Side-chain edits in a nanobody modelled against a LysR family regulator

An aspartate in the middle of an acidic stretch of helix marks the site considered here, on a LysR family transcriptional regulator from Lactobacillaceae. The binder is a nanobody (VHH) of 118 residues. None of these binders has been made or assayed, and all structures and binding outcomes are computed.

Target sequence: MNLRHLVFFKELARTQHMSQAAENLGISQPSLSYAIKKLEEELHVPLFEPDGRNIRLTNLGETYLKYVTVALNNLDAGDELLSQLVNPNTGHINLGERKISCVNA

Starting nanobody sequence: QVQLQESGGGLVQAGGSLRLSCAGSGRTYRIKGWAWFRQAPGKEREFVSSIDKSGGSTVYRDSVKGRFTIARDNAANAVYLQMNSLKPEDTAVYYCAAARFLSPFSYWGQGTQVTVSS

In silico complex, binder last:
């Protein structure tokens, strides 16, 4: 499982527009399409389906998006925590989200 | 917070060159990648080029391949865009952008104007 492909999936799910998602991700449309195709192959399910000229999530895609969103948020929170432990002047304690910032005091 | 400030824009004749710079400040250790975008009047903002902070892998829009070169200076928290063989269709406001870990580009500069006259 490639973590970059999960980021691409989440952004395509948010925009539901291939060209806009590729722009926001700073990649080509063929690269985005390839990543989504590889992810669908690894999961053995379609995550997207045609919607006229656009694209939309399948029911399975909507379900998977919930888990991908939580997973990526946790990894980002961990990165934020490590960054603040190294540079405490830039962080704040966030008691409601299990983030550890500014623990150096 | 990450703040980005572009510089190096201006007026140049077709066929000329410009070098754009973007300096990052604030929590710059959170930046994992850099990009340049541009927006011409009446058009949507479009991707130009990107570079990974760690591995230095680059991506270019097809219309600028071979003419533009993106480079980074990790020690200076900066990214550059060398623009050669400029064309009038390259006229736009150029925006520096940066991405966090596992995230789309979400930090943006104010933009710098590039005008290419024929």
């Amino acid at each position: 499982m490639n973590l970059r492909h999960l980021v691409f999936f989440k952004e395509l799910a948010r925009t539901q527009h291939m060209s806009q998602a590729a722009e926001n991700l700073g990649i080509s449309q063929p690269s985005l399409s390839y990543a989504i195709k590889k992810l669908e192959e690894e999961l053995h399910v379609p995550l997207f389906e045609p919607d006229g000229r656009n694209i939309r999530l399948t029911n399975l895609g909507e379900t998977y998006l919930k888990y991908v969103t939580v997973a990526l948020n946790n990894l980002d929170a961990g990165d934020e925590l490590l960054s603040q432990l190294v540079n405490p002047n830039t962080g704040h304690i966030n008691l409601g989200e299990r983030k550890i910032s500014c623990v150096n005091a | 917070q990450v703040q980005l400030q572009e510089s190096g824009g201006g007026l140049v004749q077709a066929g000329g060159s410009l070098r754009l710079s973007c300096a990052g400040s604030g929590r710059t250790y959170r930046i994992k990648g850099w990009a340049w975008f541009r927006q011409a009047p009446g058009k949507e903002r479009e991707f130009v080029s990107s570079i990974d902070k760690s591995g230095g892998s680059t991506v270019y829009r097809d219309s600028v391949k071979g003419r533009f070169t993106i480079a980074r200076d990790n020690a200076a928290n900066a990214v550059y865009l060398q623009m050669n063989s400029l064309k009038p269709e390259d006229t736009a406001v150029y925006y520096c952008a940066a991405a966090r870990f596992l995230s789309p580009f979400s930090y943006w500069g104010q933009g710098t104007q590039v005008t290419v006259s024929s």

Residues are numbered sequentially along each chain, without an antibody numbering scheme. The central aspartate is the target's D79, flanked by D76 and E80. The site also offers a hydrophobic patch (L3, V7, L72 and L75), E11, and a helix end running from E23 to the loop residue G26.

In the starting model, the binder's CDR1 forms salt bridges from R27 and R30 to target E80 and from K32 to D79, while Y29 rests on S83 and N87. In CDR3, R100 pairs with target D76, F101 lies against L75 and D79, and L102 covers the hydrophobic patch. Binder P104 and F105 sit near target L25, and framework residues F37 and F47 meet the helix end. Every edit is made in the binder, and each design is compared with the parent sequence, meaning the best design up to that point.

The first design carries P104V in CDR3 and underperforms the starting sequence in silico. The proline lies against target E11 and L25, whereas the valine variant cannot be placed reliably on the target. Valine is similar in size but lacks the ring that restrains the backbone, so the loop may need that restraint in this sequence context. Proline is kept.

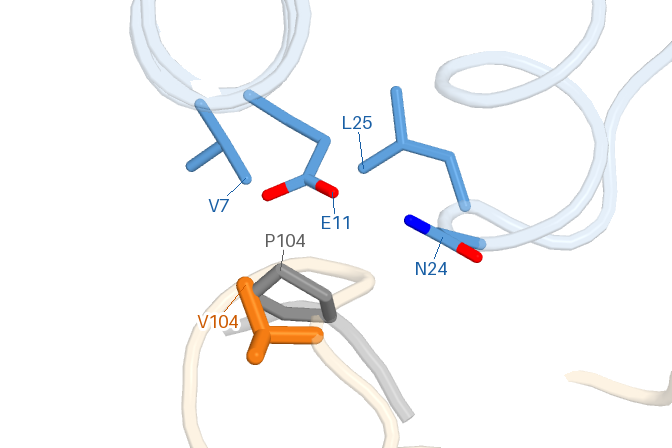
P104V, with the variant laid onto the earlier pose near target V7, E11, N24 and L25; the old side chain is gray, the new one orange and the target's residues blue. Only one of the repeated predictions is pictured each time, with dashes for its possible hydrogen bonds; the text follows the consensus of the predictions, so the two can differ.

With Y29R in CDR1, the design performs about as well as the parent sequence in silico. The tyrosine rests on target S83 and N87, while the arginine only grazes S83. Elsewhere, binder R30 gains a salt bridge to target D79 and K32 loses its own. The added charge finds no acidic partner, and the exchange at D79 may roughly cancel out. The edit is not carried forward.

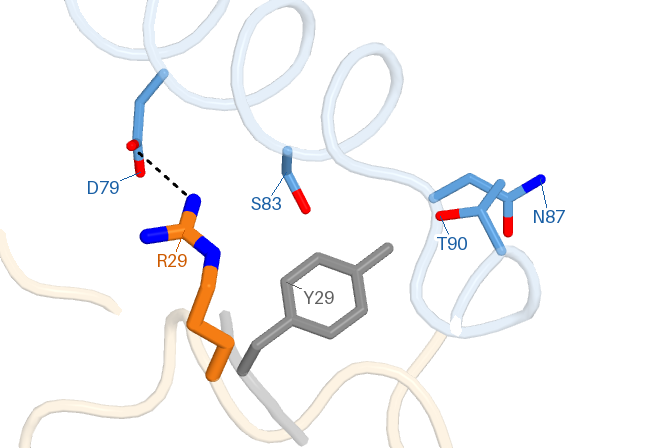
Y29R beside target D79, S83, N87 and T90.

A design combining V59S in CDR2 with F101R and F105Y in CDR3 outperforms the parent sequence in silico. At position 101, a ring lying against target L75 and D79 gives way to an arginine that forms a salt bridge with D79, a natural match for this acidic helix. Binder K32 loses its bridge to that aspartate, while R30 settles against it and hydrogen-bonds to the backbone of D76.

Serine 59, like the valine before it, only skims target G26. Tyrosine 105 makes light contact with N24 and L25, where phenylalanine sat firmly on L25 and G26. The new charge pair is a plausible source of the gain, although this design cannot separate the edits. All three enter the parent sequence.

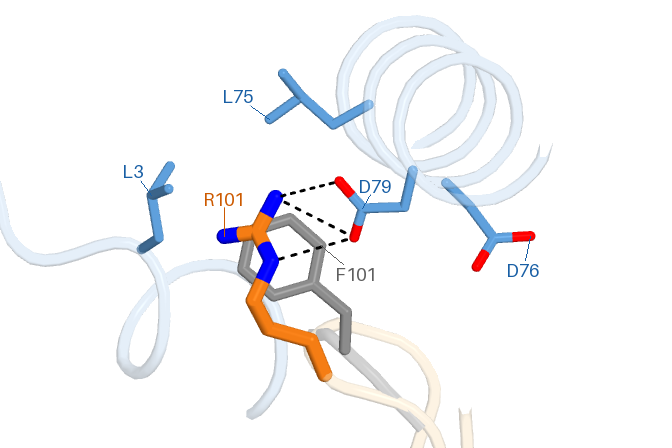
F101R among target L3, L75, D76 and D79.

R27H, R30Q and Y105W, made together, underperform in silico. The parent's R27 pairs with target E80, and its R30 bridges D76 and E80 while lying along D79, E80 and S83. Histidine and glutamine, both largely uncharged, are left just brushing this surface. Tryptophan 105 gains a hydrogen bond to the backbone of target N24. The lost charge pairs probably outweigh that bond, and none of the edits is retained.

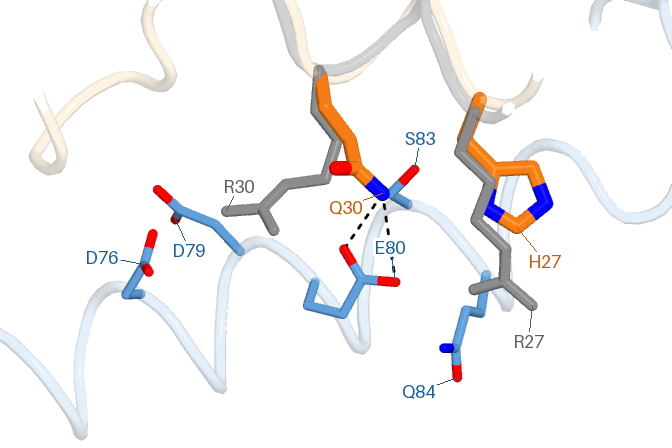
R30Q and R27H near target D76, D79, E80, S83 and Q84.

P104V, applied to the current parent sequence, underperforms by a wide margin in silico. Here the proline sits against target V7, and the valine variant again has no dependable binding pose. The contacts therefore offer no explanation, though the loop may still rely on proline's rigidity in this background. Proline stays.

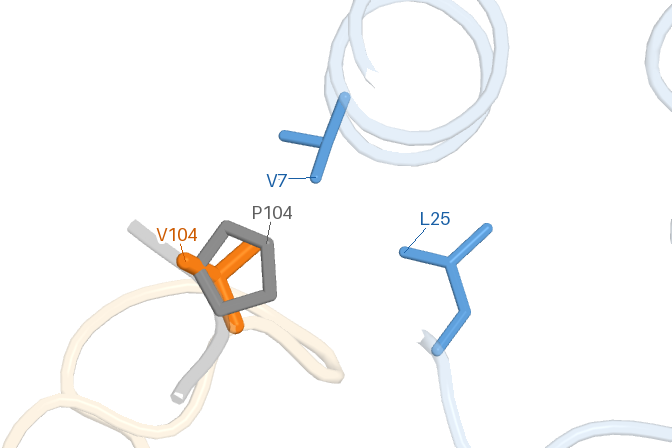
P104V in the updated parent sequence, shown with target V7 and L25.

The design with Y29R on this same parent sequence underperforms in silico. The tyrosine's contacts with target S83 and N87 disappear, and the arginine finds no lasting partner. Binder F47 also loses its contact with target G26 in another part of the site. A flat ring seems at least as well suited to this uncharged polar surface as a flexible cation, and tyrosine remains.

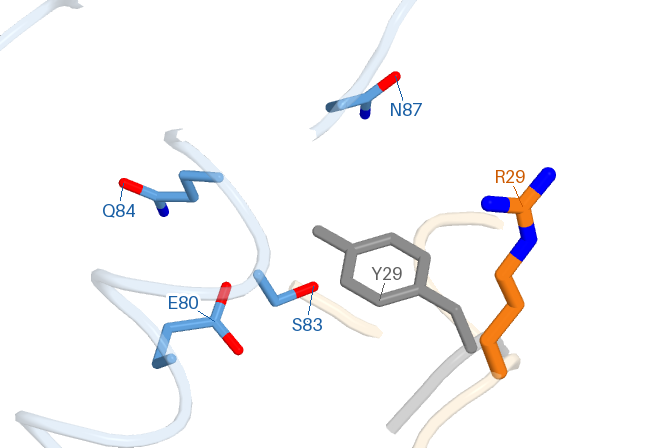
Y29R with target E80, S83, Q84 and N87.

R101F, which restores the starting residue, underperforms the parent sequence in silico. The arginine forms a salt bridge with target D79, and with phenylalanine the modelled complex becomes uncertain. Because the edit is made alone, it shows that arginine is preferred here in this background, presumably for its charge. It does not establish whether S59 or Y105 also helps. R101 is retained.

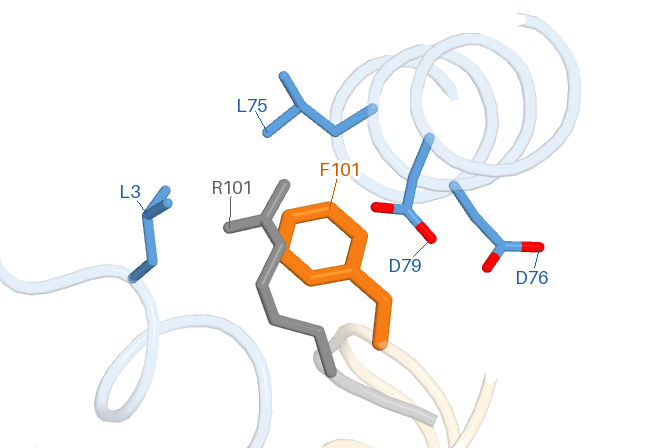
R101F next to target L3, L75, D76 and D79.

The combination of Y29K, R30K and S59L underperforms in silico. It replaces the ring on target S83 and N87, the arginine spanning D76 to S83, and the small residue near G26, and no trustworthy pose results. Lysine keeps the charge at position 30 but lacks the broad guanidinium group that can engage several acceptors at once. That difference may matter, but any of the edits could be responsible, and all are dropped.

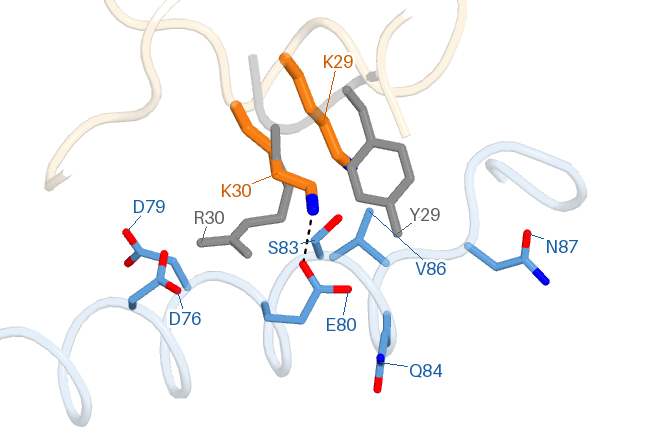
R30K and Y29K along target D76, D79, E80, S83, Q84, V86 and N87.

Together, K32R and G33A in CDR1 outperform the parent sequence in silico. Neither position holds a steady contact with the target before or after, so the interface does not explain the gain. Alanine allows fewer backbone conformations than glycine and might steady the base of the loop, but this is an inference from a paired change. Both edits are carried forward.

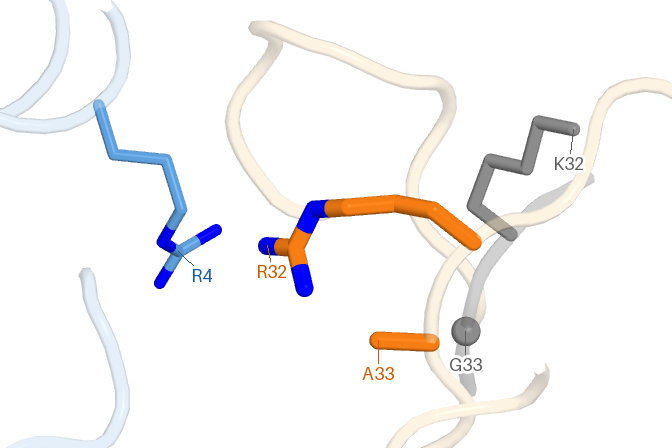
K32R and G33A, with target R4.

The design carrying R30S and R32K underperforms heavily in silico. Position 32 has no stable target contact to lose, whereas R30 bridges target D76 and E80 and hydrogen-bonds to the backbone of D76. Serine is too short and lacks the charge to stand in for it, and the variant finds no convincing placement. Loss of R30 is the likelier cause, although it is not isolated. The parent sequence is unchanged.

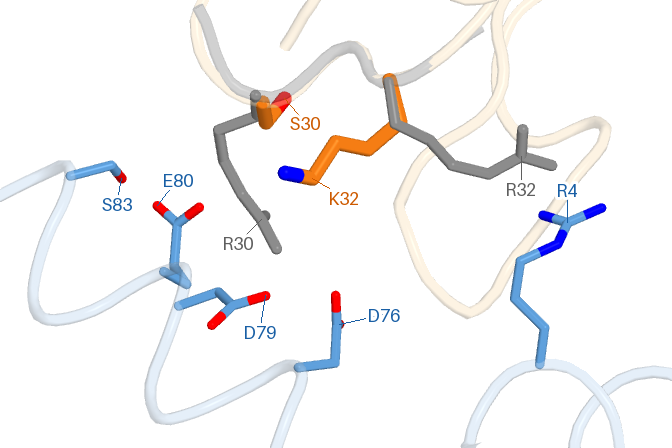
R30S and R32K, with the variant laid onto the earlier pose near target R4, D76, D79, E80 and S83.

R32I leaves performance in silico essentially level with the parent sequence. Neither the arginine nor the isoleucine engages the target consistently. A positive charge thus appears dispensable here, which hints that G33A mattered more in the earlier paired edit. R32 stays in place.

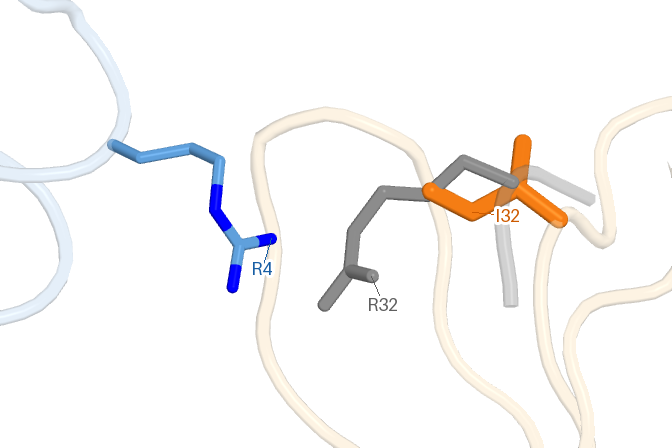
R32I, shown with target R4.

On its own, R27H underperforms in silico. The arginine's salt bridge with target E80 is lost, and the histidine makes no persistent contact in its place. A shorter, mostly neutral side chain is probably less able to reach the target from this edge of CDR1. Arginine is kept.

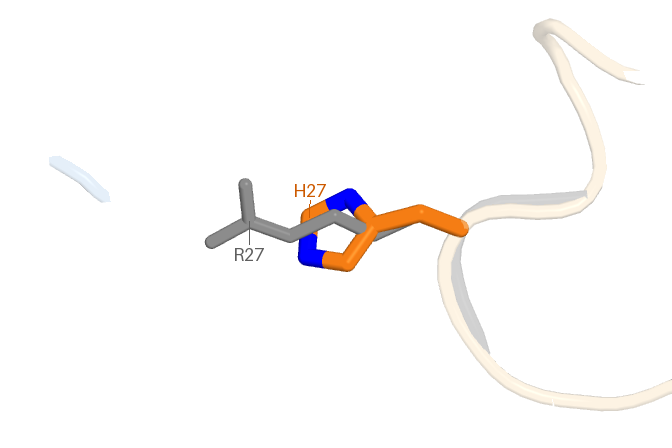
R27H, with the old binder laid onto the new pose and no target residue close enough to be drawn.

P104V, now in a parent sequence containing R32 and A33, outperforms in silico. The proline here makes only glancing contact with target V7, while the valine settles against E11, and framework residue E46 comes to lie against target E23. The edit that twice lost ground now helps, and only positions 32 and 33 distinguish this background from the previous one. A small change in how the binder sits may leave proline with little to contribute and give valine room to fit. V104 joins the parent sequence.

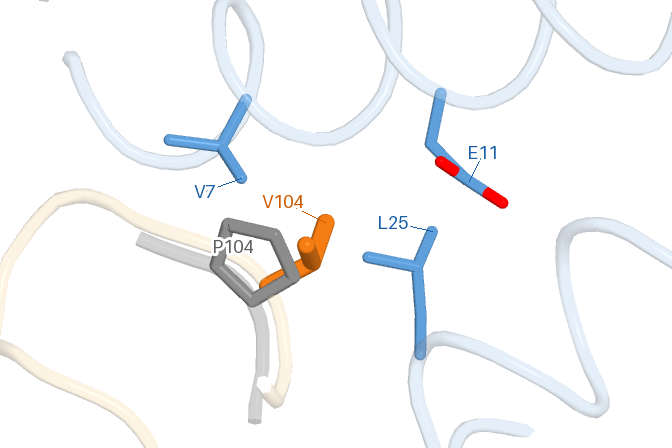
P104V in the background containing R32 and A33, with target V7, E11 and L25.

The design with A99K in CDR3 outperforms the parent sequence in silico. Neither alanine nor lysine is in steady contact with the target. Elsewhere, binder R27 loses its salt bridge to E80 and R30 its hydrogen bond to the D76 backbone, but a close approach between the like charges of binder E46 and target E23 also disappears. Relief of that repulsion, or added positive charge near an acidic site, could account for the gain, though the contacts do not settle it. K99 is carried forward.

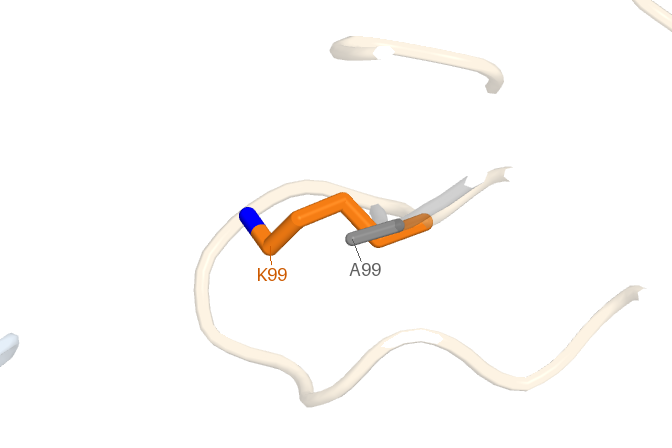
A99K, with no target residue close enough to be drawn.

Restoring both starting residues with V104P and Y105F gives a design that underperforms markedly in silico. Proline touches target N24 and L25 as well as the E11 that valine contacts. Phenylalanine lies against G26 and makes a backbone-to-backbone hydrogen bond with N24, where tyrosine had only light contact, and binder L102 gains target L75. However, framework F37 loses N24, and F47 loses its packing against E23 and G26. CDR3 seems to take over the helix end at the framework's expense, so a closer local fit can accompany weaker predicted binding. Neither edit is kept.

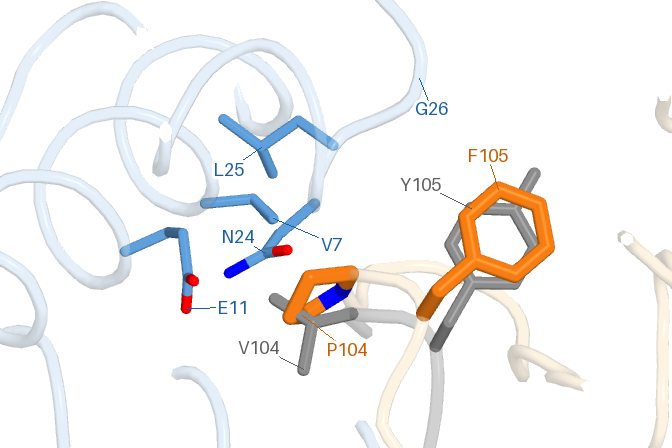
V104P and Y105F with target V7, E11, N24, L25 and G26.

S103L in CDR3 underperforms the parent sequence substantially in silico. The serine just reaches target V7, and the leucine variant has no well-defined pose. Although the nearby target patch is hydrophobic, a bulky side chain next to binder L102 may crowd it or distort the loop. Serine remains.

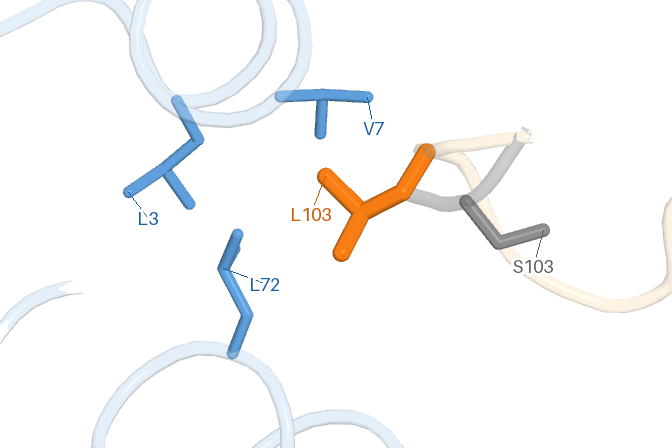
S103L, with the variant laid onto the earlier pose beside target L3, V7 and L72.

With R27N, S59P and Y105S, the design underperforms by a large margin in silico. In the parent sequence, R27 now rests on target T90, S59 skims G26, and Y105 lightly meets N24 and L25. The variant cannot be positioned with any certainty. Shortening two large side chains and placing a proline in CDR2 could each contribute, and their effects cannot be separated. None is adopted.

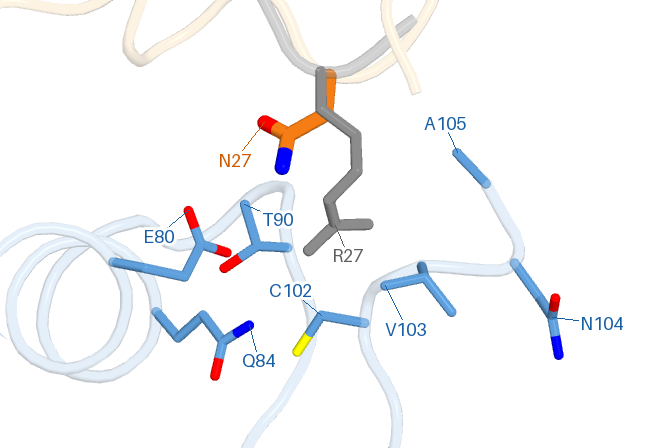
R27N, with the variant laid onto the earlier pose near target E80, Q84, T90 and C102 to A105.

The best design overall is the one produced by A99K, which carries K32R, G33A, V59S, A99K, F101R, P104V and F105Y relative to the start. It far outperforms the starting nanobody in silico, and its interface is predicted with confidence.

Final nanobody sequence: QVQLQESGGGLVQAGGSLRLSCAGSGRTYRIRAWAWFRQAPGKEREFVSSIDKSGGSTSYRDSVKGRFTIARDNAANAVYLQMNSLKPEDTAVYYCAAKRRLSVYSYWGQGTQVTVSS

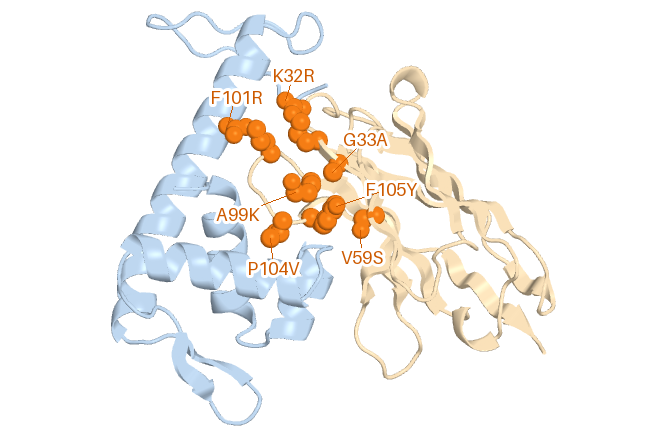
The whole final complex, with the target pale blue, the binder pale orange and the side chains that differ from the start as orange spheres.

The predictions favor a binder that meets the target's acidic helix with arginines. Binder R30 forms salt bridges with D76, D79 and E80, R100 pairs with D76, and R101 with D79. Of these, only R101 is supported by a single edit, while every design replacing R30 loses ground alongside other changes. At the edge of this region, the models prefer the long R27, which ends up on target T90, and Y29, which hydrogen-bonds to E80 and rests on S83 and T90.

The rest of the predicted interface calls for compact hydrophobic side chains in CDR3, with L102 on target L3 and V7 and V104 against E11. The framework holds the helix end, with F37 on target N24, F47 on E23 and G26, and R61 paired with E23.

The predictions argue against neutralizing the arginines that face the acidic helix, putting a cation in place of Y29, enlarging S103 to leucine, or tightening CDR3 contacts at the framework's expense. They also favor attention to residues outside the contact surface, such as 32, 33 and 99, and judging position 104 in context, since valine helps there only once R32 and A33 are present.